# Replacements in a minibinder against Treponema thymidylate kinase

The target is thymidylate kinase from Treponema.

Target sequence: MVLENFIVFEGIDGAGTTTQLEILKSRTPEFLFTAEPTSSETGKFLRKMLKGEIQVTNETAAYIFAADRNEHINGNCIIEENKLITGIKSACEKGKIVVSDRYLFSSLAYQSIDCSPEIPRTLNKFFPLPRLLFFFDIEPEISLKRISSRGQKEIYEKIDFLKRTKEEYEKVLAEYNGTEISKGMKIVRIDATADKEKISRKIEEEINSIYKIF

Starting binder sequence: MSFREEFYELIRENIAALEAEGSPKALRLANLLREALAEAMRVDKDEPRFAILKEDEENGIFVTVVYNADEGEFSVFLEDEDEGLVGKTRRKR

This is the structural model for those sequences.
């Protein structure tokens, strides 16, 4: 099932999805902007886990990401004026355009590295799909700018992880490109190596082609 | 020429191209690549995989050199924080 008013930004760490989400937010404040992990209790758990404050099995992490995603879609975890007010599905059904920084495609890509790929796919197969998926295509080596690592092996290991993650993203995009399960979803590849203004104009152009907002 | 020496030569070729371009940014990128090359030459010759990042935070530019003998690949990346990727060269067997 595709949610007609649902837009997702995806890419490896450092691809610039958050930057472009903020640019779009400044230009279309009437859209609803959100991210995963969410601000809910499951999202707080995941953020502690990602910081290394909590250790769980790879499969447990996959389950909790899926639980957090269910709260994102069906709960009231999107924040406006510092309170939880809506979920993705309800907002879209009321005519809001919702833009999420990350969604189920992140789970399929990242979790397939340390789990059987069937696990994240099974956990996420019943969630709705966006009308537009923007995939930010960037070389892993370029996305390292915010890395504070100093050793040659540490830098390489981060590049290798990002490269493996990008490979998993490509498999995921192929599974969803022009297939029966993804009918009604458009995938737009963004050259994330371009300058920020060129990227933001491409995003606006694609959104306008569907919604006539710009 | 060994695979490691080919990697050093790719870095030197990037330096030469930047110096021929001669703009202030190109010359700063060339200097960052000279630093990366010097560090790469200090890496154990038997090390099959490594990467080196050099940055000039004041001018918002970065270089990354990546070596992977196990997969027969090495690369040079040149970046500007505002313009993004401004140069890329890669060799793969």
């Amino acid at each position: 099932m595709v949610l007609e008013n649902f837009i997702v930004f995806e890419g490896i760490d450092g691809a610039g999805t958050t930057t472009q989400l903020e640019i779009l937010k400044s230009r279309t404040p009437e859209f609803l902007f959100t991210a995963e992990p969410t601000s809910s209790e499951t999202g707080k758990f995941l953020r502690k886990m990602l910081k290394g404050e909590i250790q769980v099995t790879n499969e447990t992490a996959a389950y909790i990401f899926a639980a957090d995603r269910n709260e994102h879609i069906n709960g009231n975890c999107i924040i406006e004026e510092n309170k939880l007010i809506t979920g993705i599905k309800s907002a879209c059904e009321k005519g809001k355009i919702v833009v999420s920084d990350r969604y189920l495609f992140s789970s399929l890509a990242y979790q397939s590295i340390d789990c059987s790929p069937e696990i994240p796919r099974t956990l996420n197969k019943f969630f709705p799909l966006p009308r537009l998926l923007f995939f930010f295509d960037i070389e892993p080596e370029i996305s390292l700018k915010r890395i504070s690592s100093r050793g040659q092996k540490e830098i390489y290991e981060k590049i290798d992880f990002l490269k493996r993650t990008k490979e998993e993203y490509e498999k995921v995009l192929a599974e969803y490109n022009g297939t029966e399960i993804s009918k009604g979803m458009k995938i737009v590849r963004i050259d994330a190596t371009a300058d920020k203004e060129k990227i933001s104009r491409k995003i606006e152009e694609e959104i306008n082609s569907i919604y006539k907002i710009f | 020429m060994s695979f490691r020496e080919e990697f050093y030569e790719l870095i030197r070729e990037n330096i030469a191209a930047l110096e021929a371009e001669g703009s202030p940014k190109a010359l700063r990128l060339a200097n960052l690549l000279r630093e990366a090359l010097a560090e790469a030459m200090r890496v154990d010759k038997d090390e099959p995989r490594f990467a080196i990042l050099k940055e000039d935070e004041e001018n918002g530019i970065f270089v990354t050199v990546v070596y992977n003998a196990d997969e027969g690949e090495f690369s040079v990346f040149l970046e500007d924080e505002d313009e993004g990727l401004v140069g890329k060269t890669r060799r793969k067997r």

All structures and outcomes here are computed rather than measured, and real binding may differ.

## 1. What does F77W do to the starting binder?

Computed binding goes up. The starting design has no reliable placement on the target, whereas W77, on binder strand 3, rests against target E139, E141 and I142. The larger ring probably offers this loop a broader surface to settle on. The mutant becomes the best design so far.

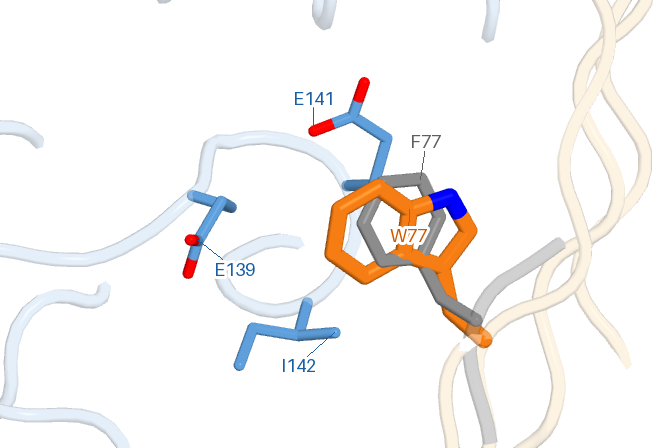
F77W beside target E139, E141 and I142, with the old side chain gray, the new one orange and target residues blue. Each close-up shows one of several predicted models, with close polar atoms joined by dashes; the text goes by what most predictions agree on, which may be fewer bonds.

## 2. How does L53E fare?

It is expected to hurt badly and is dropped. On binder strand 1, L53 only grazes target L144, I147 and I155, yet with glutamate the binder has no dependable docking position. These neighbors are all hydrophobic, so a charge is probably costly among them.

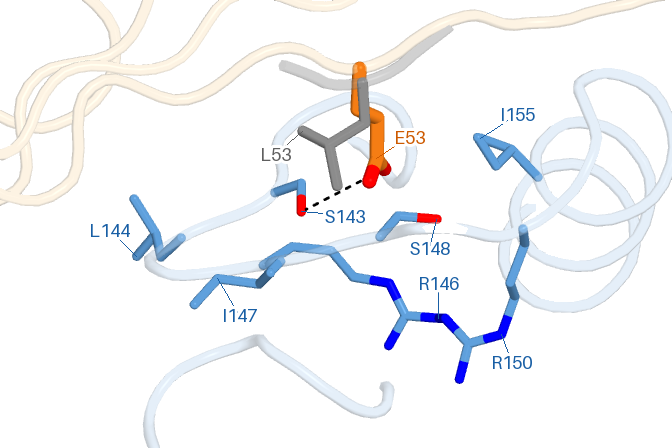
L53E with target residues including L144, I147 and I155.

## 3. What comes of A51L/W77N/L85T?

Computed binding falls sharply, so none is kept. A51, on strand 1, had a backbone hydrogen bond with target Q152 and touched I155 and Y156. L85, on strand 4, lay against target I142 and T193, bonding to the latter through the backbone. The mutant cannot be placed reliably. Crowding at 51, loss of the W77 ring or a less hydrophobic 85 could each contribute.

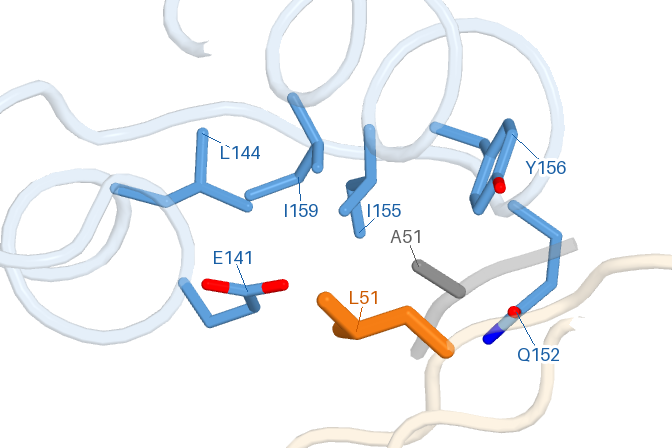
A51L with target residues including Q152, I155 and Y156.

## 4. What about A51G alone?

This replacement is expected to hurt and is set aside. Glycine removes the methyl group that met target I155 and Y156, and the binder's placement becomes uncertain. At this stage the interface may depend on that small contact, or on alanine's stiffer backbone.

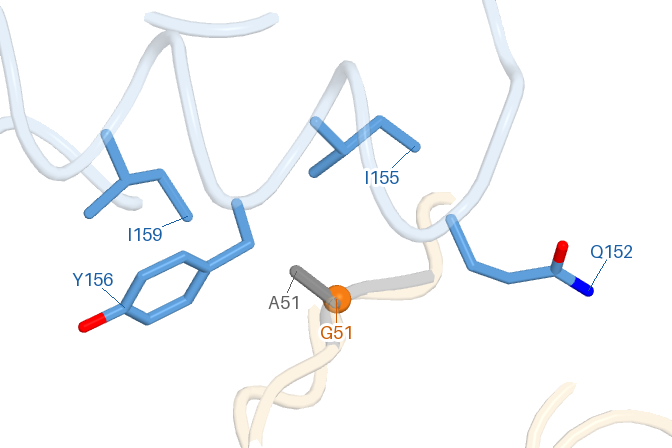
A51G near target Q152, I155, Y156 and I159.

## 5. Does E57D/E79L/E81N make a difference?

Computed binding stays about level, and the best design so far stands. On strand 3, L79 keeps the contact with target I142 but gives up E79's salt bridge to K145. Binder L85 also loses its backbone bond to target T193. In the binder's loops, position 57 has no steady partner either way, and N81 only brushes target K145. The salt bridge appears dispensable, though the replacements could offset one another.

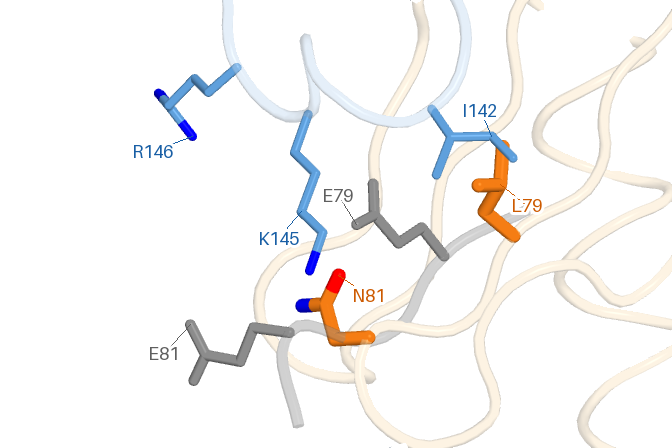
E79L and E81N near target I142, K145 and R146.

## 6. Where does E39M/A51G/I52V lead?

Computed binding goes down, with no trustworthy placement, and the mutant is discarded. All these positions met target Q152: E39, on helix 2, hydrogen-bonded to it, A51 paired with its backbone, and I52, on strand 1, leaned against it. Methionine cannot reproduce glutamate's bond, and valine is shorter than isoleucine. A51G alone was already unfavorable in this background, so the others' effects are unclear.

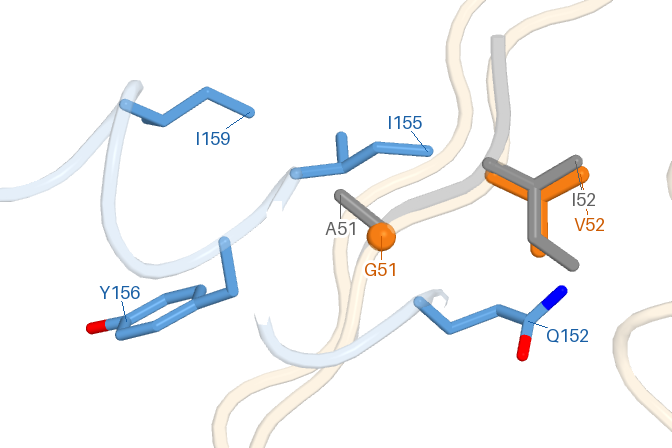
A51G and I52V near target Q152, I155, Y156 and I159.

## 7. What happens with L53I/F62M/E79Y?

Computed binding rises greatly, making this the best design so far. I53 sits against target I147, S148 and I155, where leucine made only glancing contacts. On strand 2, M62 reaches target I142 as well as the K145 that phenylalanine touched. Y79 retains I142 and K145 without the salt bridge.

Binder E55 also gains contact with target K145 and a hydrogen bond to the R146 backbone, while binder T64 meets target E141. The sheet seems to fit the loop more closely, but no single replacement can take the credit.

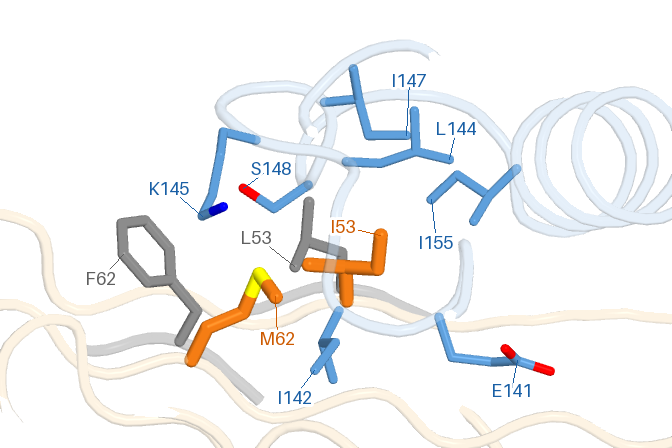
L53I and F62M with target residues including I142, K145, I147, S148 and I155.

## 8. How does the binder take A51M/V66H/W77H?

The combination is expected to hurt severely and is not kept. No dependable complex emerges. Methionine adds bulk where A51 paired with target Q152. Histidines replace V66, on strand 2 against target Y156, and W77, against target E139, E141 and I142. Crowding or poorer hydrophobic cover could explain the result, but the causes cannot be separated.

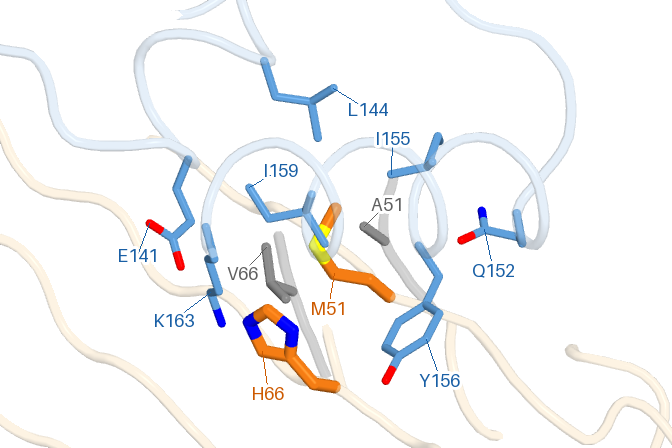
A51M and V66H with target residues including Q152, I155 and Y156.

## 9. What is the effect of A51G/L85H?

Computed binding goes up, and both replacements enter the best design so far. G51 keeps the backbone bond with target Q152 but loses I155 and Y156. H85 merely skims target T193, giving up leucine's contact with I142 and the backbone bond.

Binder Y79 now leaves target K145, rests on T193 and hydrogen-bonds to its backbone, while binder E81 forms a salt bridge with K145. This rearrangement may outweigh the losses. Since A51G was unfavorable earlier, its effect may depend on the trial 7 replacements, or L85H may compensate for it.

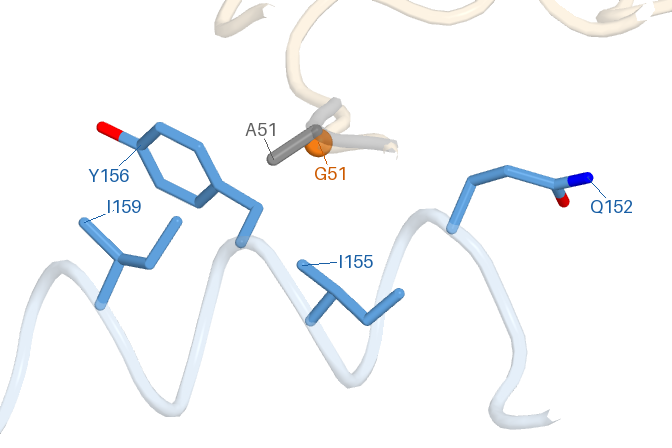
A51G beside target Q152, I155, Y156 and I159.

## 10. What follows from E39D/F50N/T64N?

Computed binding drops steeply, the docking becomes uncertain, and the mutant is left behind. E39 and the strand 1 residue F50 both met target Q152. Aspartate has less reach for E39's hydrogen bond, and asparagine lacks F50's ring. On strand 2, T64 hydrogen-bonded to the backbone of target E141. Asparagine is also polar but may have the wrong geometry there.

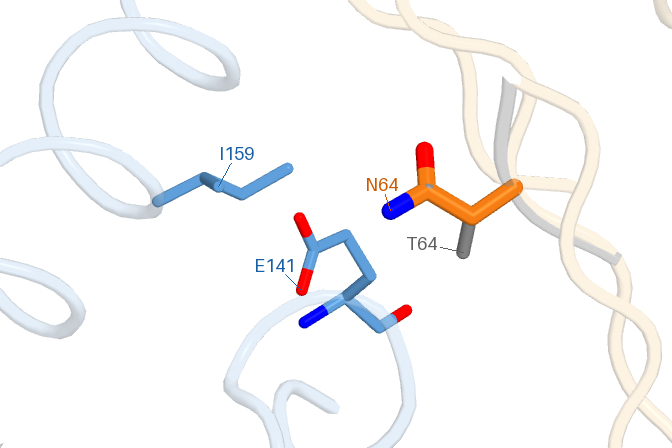
T64N near target E141 and I159, with the mutant laid onto the earlier design's pose.

## 11. How does E55S/T64I turn out?

A large fall in computed binding rules out keeping it, and no reliable placement remains. E55, on strand 1, lay along target K145 and bonded to the R146 backbone, which serine may be too short to reach. Isoleucine keeps threonine's branching but lacks a hydroxyl for the backbone of target E141. Either loss could loosen the hold on this loop.

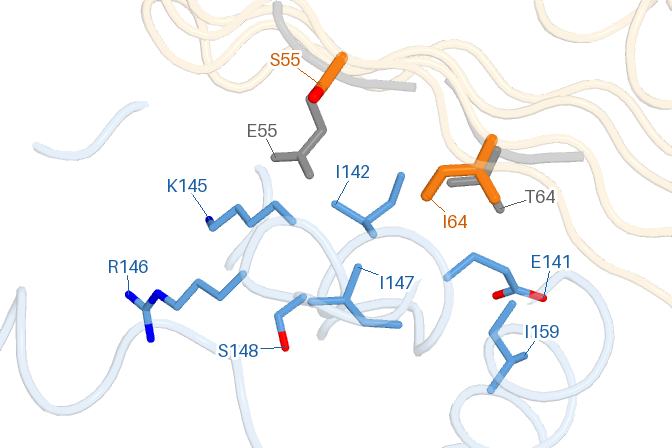
T64I and E55S with target residues including E141, K145 and R146.

## 12. And E55W by itself?

Computed binding is essentially unchanged, so E55 stays. Tryptophan loses the hydrogen bond to the backbone of target R146 but lies against both K145 and R146, and binder I53 gains contact with target L144. A broad ring along these long side chains plausibly makes up for the bond.

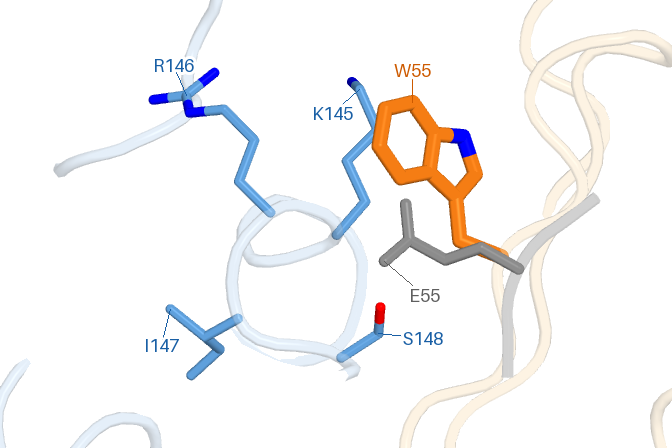
E55W beside target K145, R146, I147 and S148.

## 13. What does I52N/E57Y bring?

The pair is expected to hurt and is not adopted. N52 adds a hydrogen bond to target Q152, but binder E39 trades its side-chain contacts there for a backbone bond, and binder V43 loses touch with Q152. Y57 replaces E57's salt bridge to target R146 with surface contact and a hydrogen bond to its backbone. The new bonds apparently do not repay what they displace.

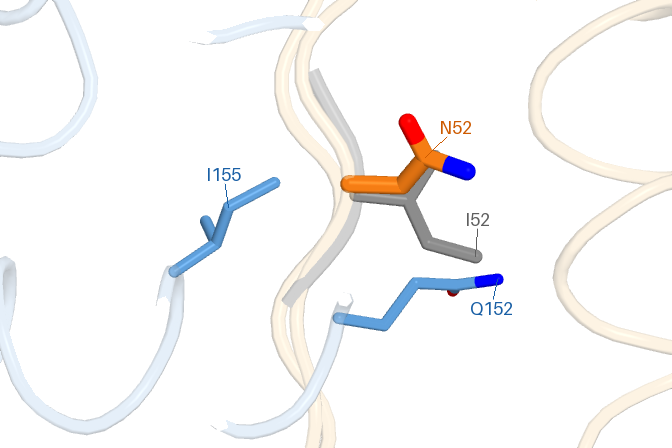
I52N near target Q152 and I155.

## 14. What is the outcome of V43S/I53L/G84S?

Computed binding goes far down, and the mutant is dropped. Loop residue S43 keeps little of valine's contact with target Q152. L53 touches target L144 and I147 but misses I155. On strand 4, S84 loses glycine's faint contacts with target T193, A194 and D195.

Binder E55 and E57 gain contact with target R146, and Y79 returns to K145. However, the Y79 bond to T193, the E81 salt bridge and binder V86's contact with target I142 all vanish. This suggests a shifted sheet, with no single cause isolated.

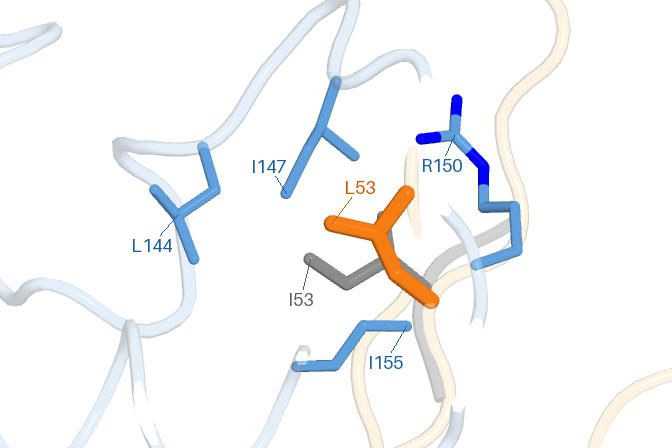
I53L near target L144, I147, R150 and I155.

## 15. What does N68F/Y79L do?

These replacements are expected to hurt greatly and are discarded, leaving no credible docking position. N68, on strand 2, hydrogen-bonded to target Y156, while Y79 touched target I142 and bonded to the T193 backbone. Neither new side chain can form such bonds. Leucine at 79 was tolerated in trial 5, so any cost there probably reflects the role tyrosine has since acquired.

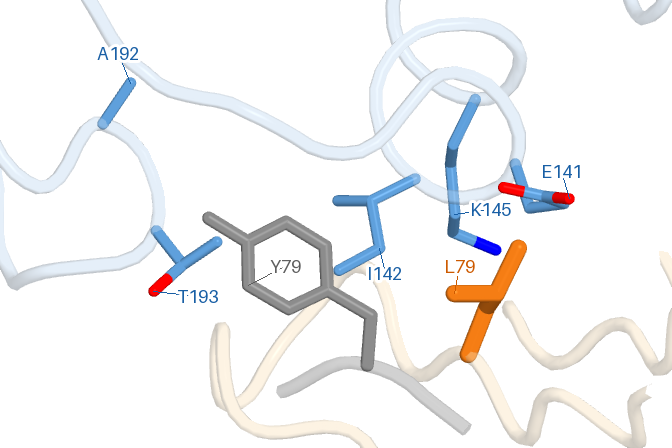
Y79L with target residues including I142, K145 and T193.

## Which design comes out best, and what does the target want?

The best design is the mutant from trial 9, carrying A51G/L53I/F62M/F77W/E79Y/L85H. Its computed binding is far above the start's, and its interface is predicted with confidence.

Final binder sequence: MSFREEFYELIRENIAALEAEGSPKALRLANLLREALAEAMRVDKDEPRFGIIKEDEENGIMVTVVYNADEGEFSVWLYDEDEGHVGKTRRKR

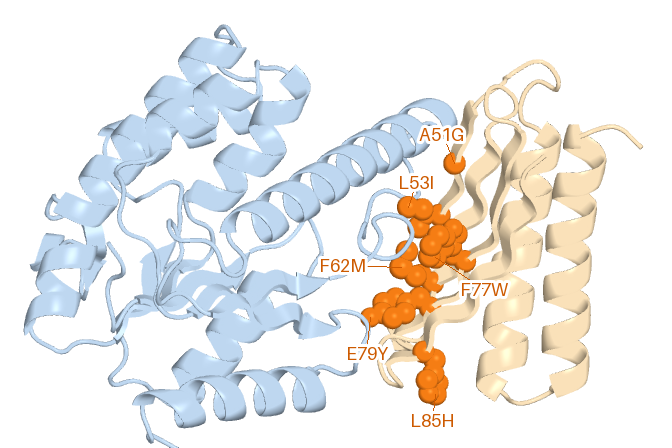
The whole final complex, with the target pale blue, the binder pale orange and side chains that differ from the start as orange spheres.

The predictions favor a binder sheet that covers the target's E139–S148 loop and the neighboring Q152–Y156 stretch. Tryptophan at binder position 77 has the clearest individual support, lying across target E139, E141 and I142. Binder M62, Y79 and V86 add hydrophobic cover for I142. Position 53 suits a hydrophobic residue, with isoleucine facing target I147 and I155.

Around target Q152, the favored designs keep binder E39, V43, F50 and I52, with a small residue at 51 for backbone pairing. They also retain hydrogen bonds from binder T64 to the target's E141 backbone, Y79 to its T193 backbone and N68 to its Y156. Binder E57 and E81 pair with target R146 and K145, while position 55 accepts glutamate or tryptophan.

The predictions argue against a negative charge at 53. With less certainty, since these replacements came in groups, they also disfavor bulk at 51, smaller residues at 77 and removing the hydrogen-bonding groups at 64, 68 and 79.